Designing a nanobody against a Nitrosopumilus response regulator receiver protein

The starting design is a nanobody that rests its three CDR loops and part of its framework against a mostly helical face of a response regulator receiver protein from Nitrosopumilus.

Starting design: EVQLVESGGGLVQPGGSLTLSCAASGFTISPGVMAWYRQAPGKKRELVAGISRAGVIYYMDSVKGRFTISRDNAKNSVYLQMNSLRAEDTAVYYCATVLRPEGSGSYPPAKNLWGQGTLVTVSS

Target: MGLTVQTCIIVDDDVQITELFSELMSLQGLTVLATGHNGLDAIKLYEKHNPDVVFLDVEMPKLNGIQALKEIKEIDSSANVVIVTGSTSGDIEKQLKENGVTEIVYKPFDIKKIGKIIESLNDTVSIYQ

Folding the sequences together gives this model.
């Protein structure tokens, strides 16, 4: 327990979603370092906080989630970016995969699937034990 | 000082109903997200339901349609109405919330607050 610190940022243009999600993630054992509401926020917060995981919506104003994913990967090619989105087309899914998305989770939130993604990241660390 | 106290657990037959209550003291629930978790013997604690300040609700799939979370800010309480109970619902149920430092304009690390739990046993 004490060896695994999982930090995140949560970026979604819906304030109610970020409020609910961030507090539920904190109760799941993640440290939510910040929340943001557009793709420019995602990039800025990533640079400022260097989180273990970014939870990122696709459809956001100013800079969308695909563009934000691309920019974050240019900053840190090992970044773990989990897209949380209401729906997606085959084209959007293709773009996300081409830009190295870690995982795609569909709204309404599947908290169980998010928990398994977090466990998978921790299991990667445990391989070197 | 601050605490959450669950009540309403007990023994119930399959198909039965229970209402769990969670009373908060030392703080006001109105600005926060309130959640119910459960932990069955030998299993990890799992999120059952959550409700935001604005009334946005989450349910885990296996309880959707059977359980209802609600909040009463005037009574500083949150509830979980559990209907059509099944054996797999047997667990200790915990109320939980996240407390934030006063005056925080950012999202610094927050303190998780958990109740002591109330046991629900579904058995014939």
């Amino acid at each position: 327990m004490g060896l695994t610190v999982q930090t995140c940022i949560i970026v979604d243009d819906d304030v109610q979603i970020t409020e609910l999600f961030s507090e539920l993630m904190s109760l799941q054992g993640l440290t939510v370092l910040a929340t943001g509401h557009n793709g420019l926020d995602a990039i800025k917060l990533y640079e400022k906080h260097n989180p273990d995981v970014v939870f990122l919506d696709v459809e956001m104003p100013k800079l969308n989630g695909i563009q934000a994913l691309k920019e974050i990967k240019e900053i840190d090619s090992s970044a773990n970016v989990v897209i949380v989105t209401g729906s997606t087309s085959g084209d959007i899914e293709k773009q996300l995969k081409e830009n190295g998305v870690t995982e795609i989770v569909y709204k309404p939130f599947d908290i169980k699937k998010i928990g398994k993604i977090i466990e998978s990241l921790n299991d990667t660390v445990s391989i070197y034990q | 000082e601050v605490q959450l106290v669950e009540s309403g657990g007990g023994l119930v037959q399959p198909g039965g109903s229970l209402t769990l209550s969670c009373a908060a003291s030392g703080f006001t629930i109105s600005p926060g997200v309130m959640a119910w978790y459960r932990q069955a013997p030998g299993k990890k604690r799992e999120l059952v339901a959550g409700i935001s300040r604005a009334g946005v609700i989450y349910y885990m799939d296996s309880v959707k349609g059977r359980f209802t979370i609600s909040r009463d800010n005037a009574k500083n309480s949150v509830y979980l109405q559990m209907n059509s109970l099944r054996a797999e619902d047997t667990a200790v149920y915990y109320c939980a919330t996240v407390l934030r430092p006063e005056g925080s304009g950012s999202y610094p690390p927050a303190k998780n607050l958990w109740g002591q739990g109330t046991l629900v046993t579904v058995s014939s």

Numbering is sequential along each chain and follows no antibody scheme. The binder covers the target's hydrophobic Leu20, Leu24, Leu27 and Ile111, and forms salt bridges with its Glu19, Glu23 and Glu119. All structures and effects on binding here are computational judgments, not measurements.

Candidate 1. Binder Val33, in CDR1, lies against target Glu19, Leu20 and Glu23. What does V33L do?

Result: It is predicted to strengthen binding greatly and becomes the running best. Leu33 touches target Leu20, Glu23 and Leu24, with a backbone hydrogen bond to Glu23. The pose shifts, bringing binder Pro109 against target Ser22 and Ser26, so the gain may reflect repositioning as much as side-chain size.

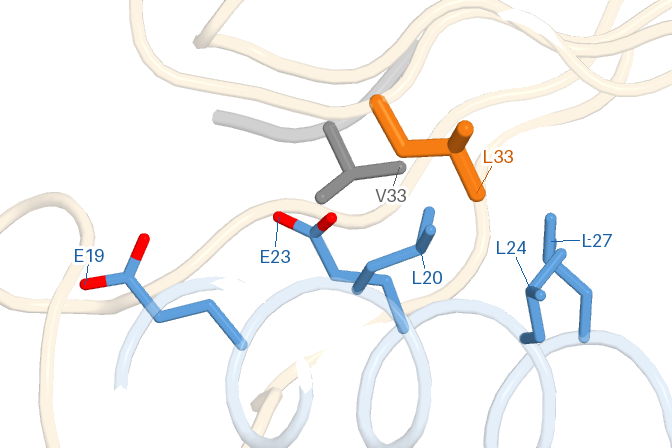
V33L near target Leu20, Glu23 and Leu24, with the old side chain gray, the new one orange and target residues blue. Only one of the repeated predictions is pictured each time, with dashes for its possible hydrogen bonds; the text follows the consensus of the predictions, so the two can differ.

Candidate 2. Binder Leu33 contacts target Leu20, Glu23 and Leu24, while Ala54 in CDR2 grazes target Gln16. How does L33V/A54G fare?

Result: The modelled interaction gets much weaker. Val33 trades target Leu24 for Glu19, Gly54 still grazes Gln16, and binder Pro109 loses its contacts. Undoing the earlier shift may be responsible, although glycine's flexibility could contribute.

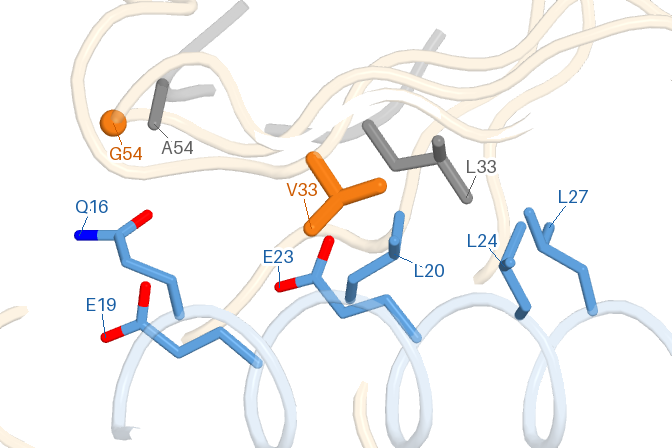
L33V/A54G near target Gln16, Glu19, Leu20 and Glu23.

Candidate 3. In CDR3, Gly105 has no stable contact, while Asn112 touches target Ser26 and Leu27 and hydrogen-bonds to the serine's side chain and backbone. What follows from G105H/N112W?

Result: Predicted binding is far weaker, and the binder cannot be placed reliably. Tryptophan probably cannot reproduce the small amide's hydrogen bonds, though neither replacement is tested alone.

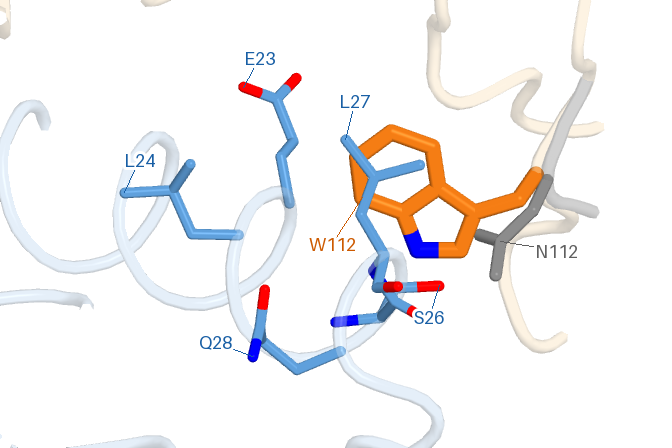
N112W laid onto the earlier pose, near target Ser26 and Leu27.

Candidate 4. Binder Leu33 meets target Leu20, Glu23 and Leu24, and binder Asn112 bonds to target Ser26. What about L33K/N112Y?

Result: This candidate badly underperforms in silico, with no dependable pose. Placing a charge beside leucines, losing the amide, or both could explain it.

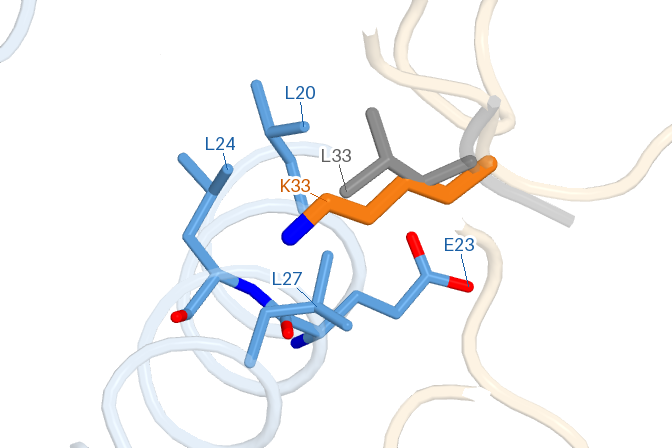
L33K laid onto the earlier pose, near target Leu20, Glu23 and Leu24.

Candidate 5. In CDR3, Gly105 lacks a steady partner and Pro109 rests on target Ser22 and Ser26. What does G105R/P109G do?

Result: Predicted binding is essentially unchanged, and the running best stays. Neither new residue holds a target contact, suggesting that the proline's contacts are dispensable.

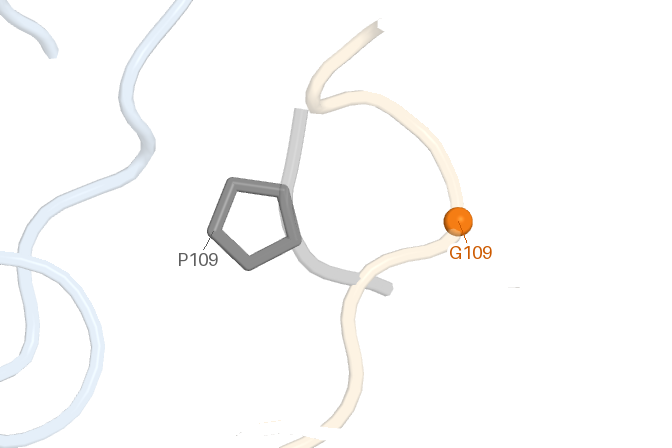
P109G, with the old binder laid onto the new pose.

Candidate 6. Binder Ala54 skims target Gln16, and binder Asn112 engages target Ser26 and Leu27. How does A54N/N112W fare?

Result: The pair is predicted to diminish binding sharply, leaving the pose uncertain. Tryptophan at 112 is again the suspect, though Asn54 may share the blame.

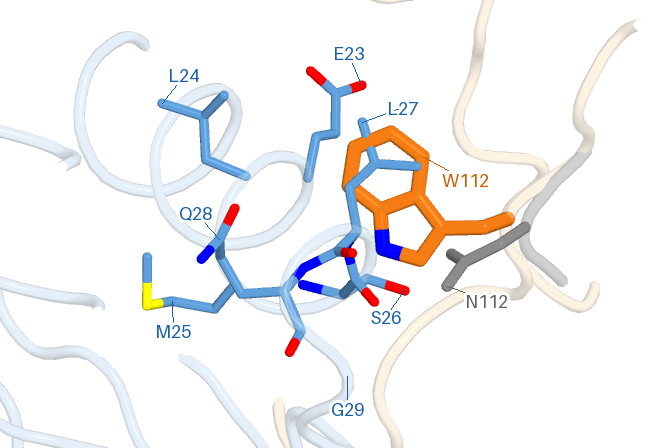
N112W superimposed on the earlier pose, beside target Ser26, Leu27 and Gln28.

Candidate 7. In CDR3, Val98 sits against target Glu23 and Leu27, while Ser106 brushes target Thr35. What happens with V98W/S106M?

Result: The design is predicted to bind far more weakly, and no trustworthy pose emerges. Tryptophan may be too large for valine's place against the helix, but methionine's effect cannot be separated.

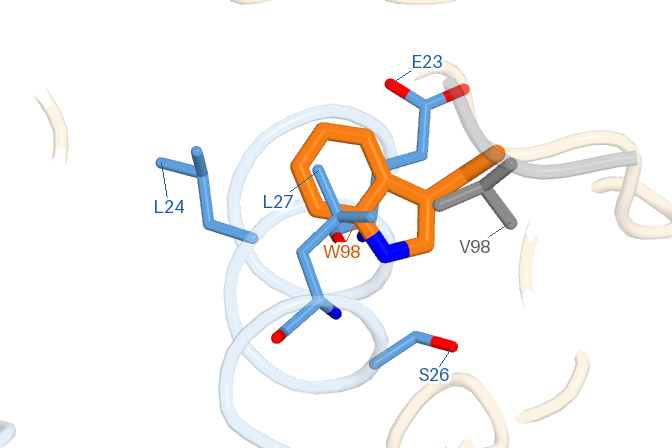
V98W laid onto the earlier pose, near target Glu23 and Leu27.

Candidate 8. Tyr58 in CDR2 leans on target Ile111. What does Y58A do?

Result: This replacement alone is predicted to weaken binding greatly. The binder has no reliable placement, plausibly because a methyl group cannot cover the hydrophobic surface that the ring does.

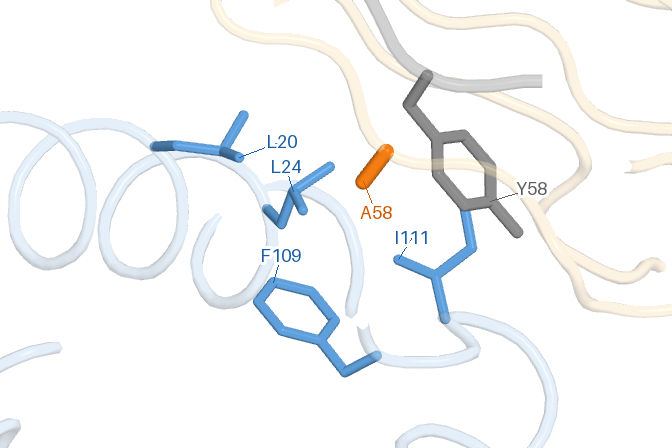
Y58A near target Leu24, Phe109 and Ile111.

Candidate 9. In CDR1, Ser30 has no lasting contact and Leu33 touches target Leu20, Glu23 and Leu24. How does S30I/L33V fare?

Result: It outperforms the running best in silico and takes its place. Val33 keeps target Glu23 and Leu24. Binder Tyr37, Leu47 and Val56 gain packing against target Gln28, Leu24 and Gln16 respectively, while binder Pro109 disengages. Only S30I now differs from the start, so it accounts for the gain over that design. Ile30 has no steady target contact and may act through loop shape.

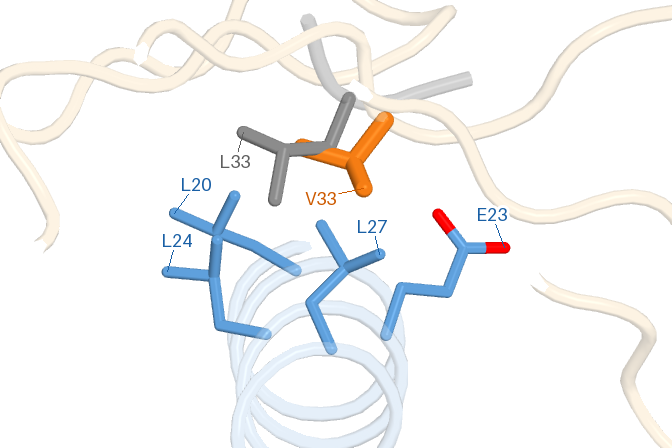
L33V near target Glu23 and Leu24.

Candidate 10. Arg53 in CDR2 forms a salt bridge with target Glu19, and binder Asn112 bonds to target Ser26. What follows from R53G/N112W?

Result: The modelled interaction gets much weaker, with no settled pose. The pair removes polar partners for both ends of the Glu19 to Ser26 stretch of the target, and either loss could matter.

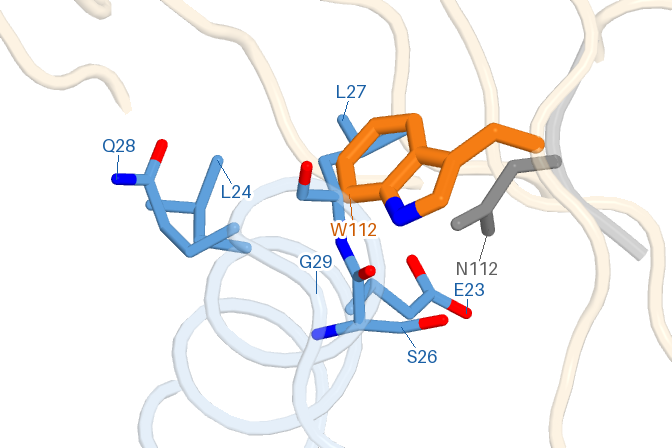
N112W overlaid on the earlier pose, near target Glu23, Ser26 and Leu27.

Candidate 11. Ala110 in CDR3 only just reaches target Ser26. What does A110T do?

Result: Predicted binding holds level, and the replacement is not kept. Thr110 hydrogen-bonds to target Ser26, perhaps gaining little because that bond replaces one to water.

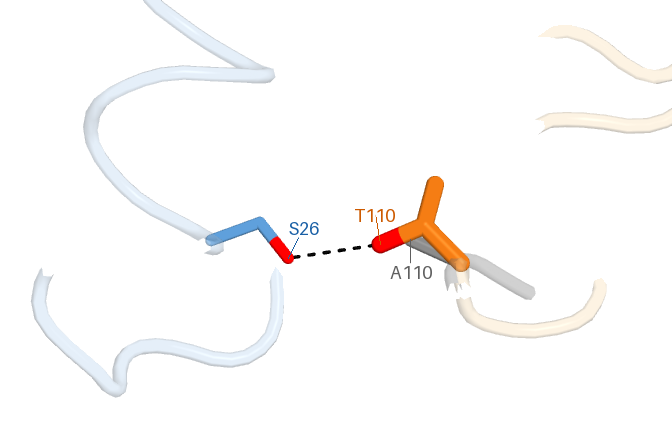
A110T beside target Ser26.

Candidate 12. Binder Tyr58 now contacts target Leu24, Phe109 and Ile111 and hydrogen-bonds to the Ile111 backbone. What about Y58D?

Result: It is predicted to bind much more weakly. Asp58 only skims target Phe109, Asp110 and Ile111. A short carboxylate probably suits neither the hydrophobic patch nor the neighboring negative charge.

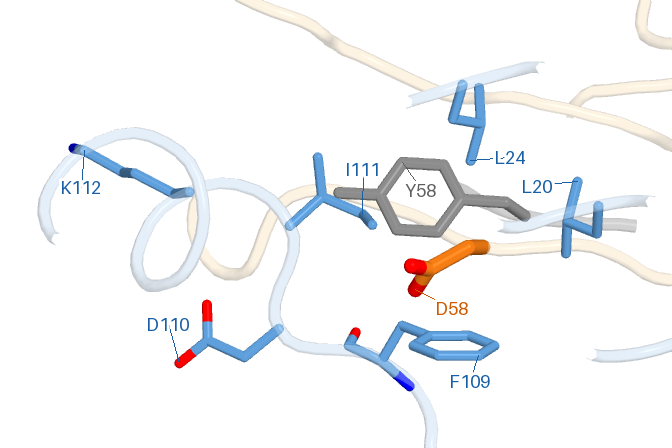
Y58D near target Phe109, Asp110 and Ile111.

Candidate 13. Ile29 in CDR1 has no stable contact, while Val56 in CDR2 touches target Gln16 and Leu20. How does I29L/V56G fare?

Result: The modelled interaction is about the same, so neither replacement is carried forward. Leu29 stays off the interface and Gly56 grazes target Leu20, while target Leu27 gains binder Val33 and loses binder Trp114. Val56 appears nonessential, unless Leu29 offsets its loss.

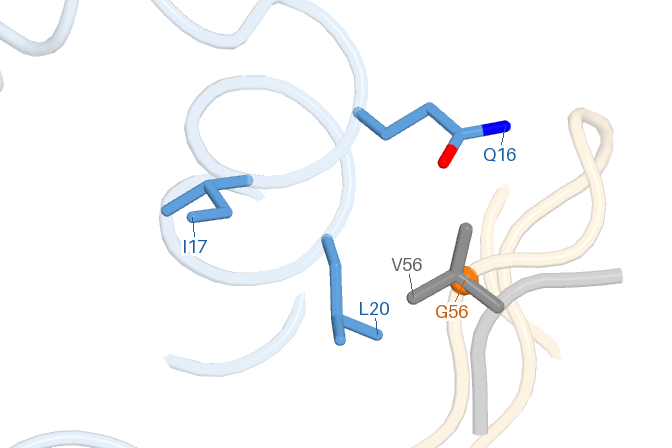
V56G near target Gln16, Ile17 and Leu20.

Candidate 14. Ile57 in CDR2 brushes target Leu20, and binder Asn112 engages target Ser26 and Leu27. What does I57T/N112S do?

Result: It is predicted to diminish binding severely, and the pose is unresolved. Serine is polar but may be too short to supply asparagine's bonds, and Thr57 could also contribute.

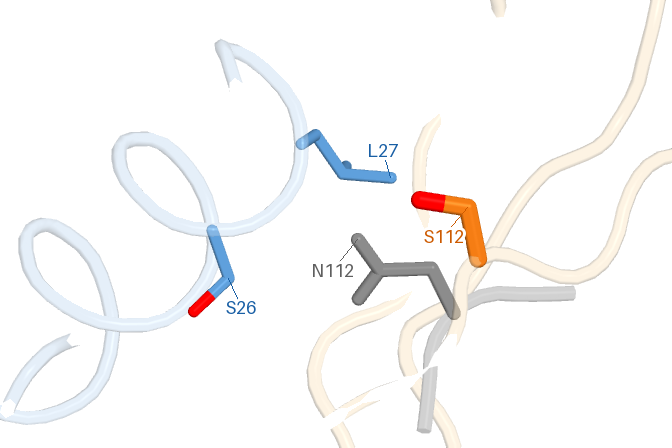
N112S beside target Ser26 and Leu27.

Candidate 15. Ser52 in CDR2 sits against target Leu20, and Ala96 in CDR3 against target Leu27. What happens with S52M/A96S?

Result: The candidate underperforms heavily in silico and has no convincing pose. Methionine may crowd one leucine, or the new hydroxyl may be poorly accommodated beside the other.

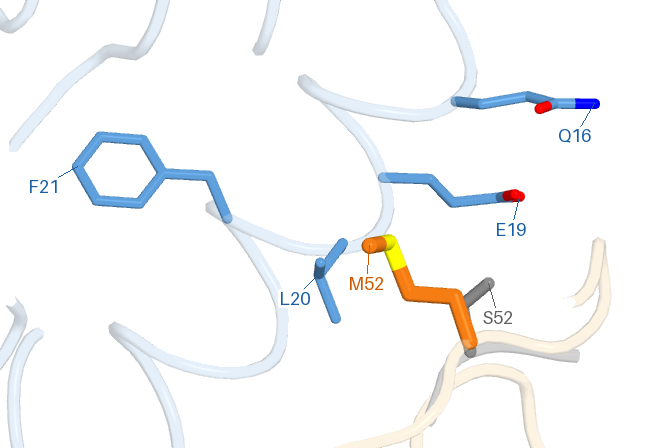
S52M laid onto the earlier pose, near target Gln16, Glu19 and Leu20.

Candidate 16. Binder Ile29 lacks a steady partner, and binder Ala110 grazes target Ser26. How does I29L/A110Y fare?

Result: The pair is predicted to boost binding and becomes the running best. Tyr110 hydrogen-bonds to target Ser22 and lies across Ser22, Glu23, Ser26 and Val32. Binder Pro108 takes over from Tyr107 against target Val32. The ring's broad coverage is the likely reason, although Leu29, still without a contact, could help indirectly.

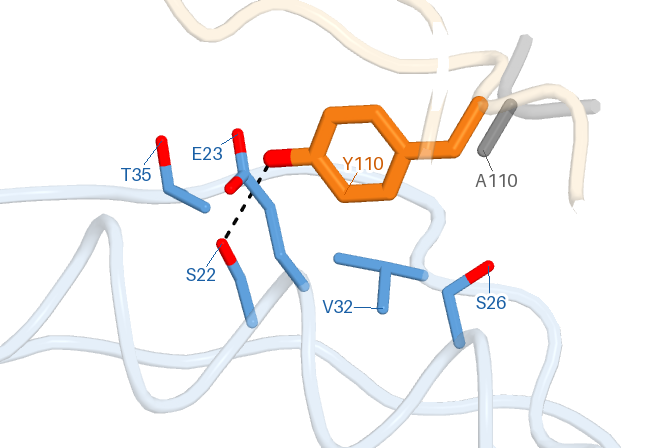
A110Y near target Ser22, Glu23, Ser26 and Val32.

Candidate 17. Gly32 in CDR1 lightly touches target Glu23. What does G32S do?

Result: It is predicted to weaken binding greatly. Ser32 makes the same light contact, but binder Tyr58 loses its hydrogen bond to target Ile111, and binder Tyr110 leaves target Val32. Binder Asp61 also parts from the like-charged target Asp110. The local contact does not explain the drop; glycine may permit a backbone shape that seats the binder.

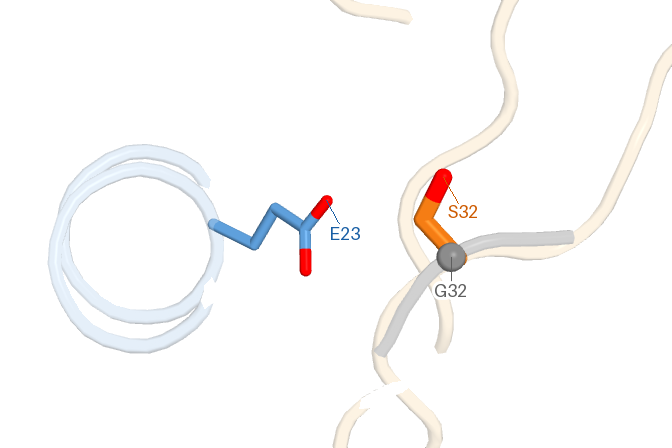
G32S beside target Glu23.

Candidate 18. Binder Tyr58 covers target Leu24, Phe109 and Ile111, while binder Asn112 bonds to target Ser26. What follows from Y58R/N112G?

Result: The modelled interaction gets far weaker, with no credible pose. Charge on the hydrophobic patch and loss of the amide are both plausible causes.

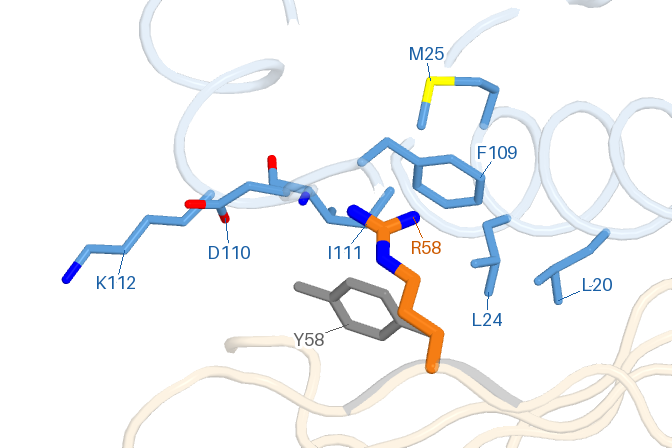
Y58R laid onto the earlier pose, near target Leu24, Phe109 and Ile111.

The overall best is candidate 16, which carries I29L/S30I/A110Y and is predicted to bind far more tightly than the start, with a confidently modelled interface.

Final design: EVQLVESGGGLVQPGGSLTLSCAASGFTLIPGVMAWYRQAPGKKRELVAGISRAGVIYYMDSVKGRFTISRDNAKNSVYLQMNSLRAEDTAVYYCATVLRPEGSGSYPPYKNLWGQGTLVTVSS

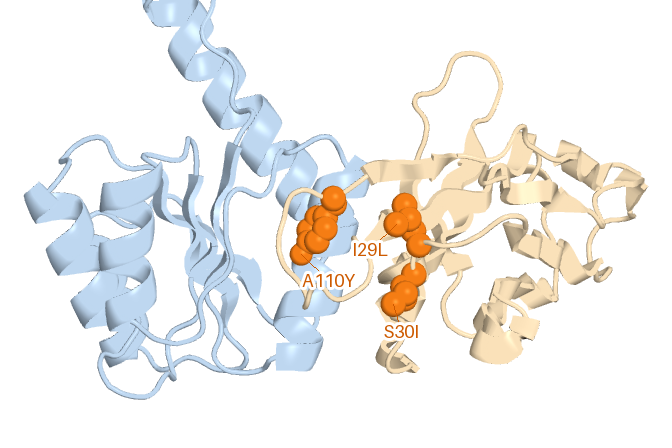
The final complex, with the target pale blue, the binder pale orange and the side chains changed by I29L/S30I/A110Y as orange spheres.

The predictions favor a binder that covers the target's hydrophobic patch and hydrogen-bonds around its edge. Binder Tyr58 supplies an aromatic ring for target Leu24, Phe109 and Ile111. Binder Asn112 offers a compact amide to target Ser26, and binder Tyr110 spans target Ser22 and Val32. Small binder residues at 52, 96 and 98 fit against target Leu20 and Leu27, with framework Tyr37, Leu47 and Trp114 completing the cover. Binder Arg100 and Lys44 pair with target glutamates. In CDR1, the predictions favor Ile30, Gly32 and an aliphatic residue at 33, where valine serves well alongside Ile30.

They disfavor small or charged residues at binder position 58, and serine at 32. Replacing Asn112, adding bulk at 52 or 98, and placing lysine at 33 also look unfavorable, although that evidence comes only from paired replacements.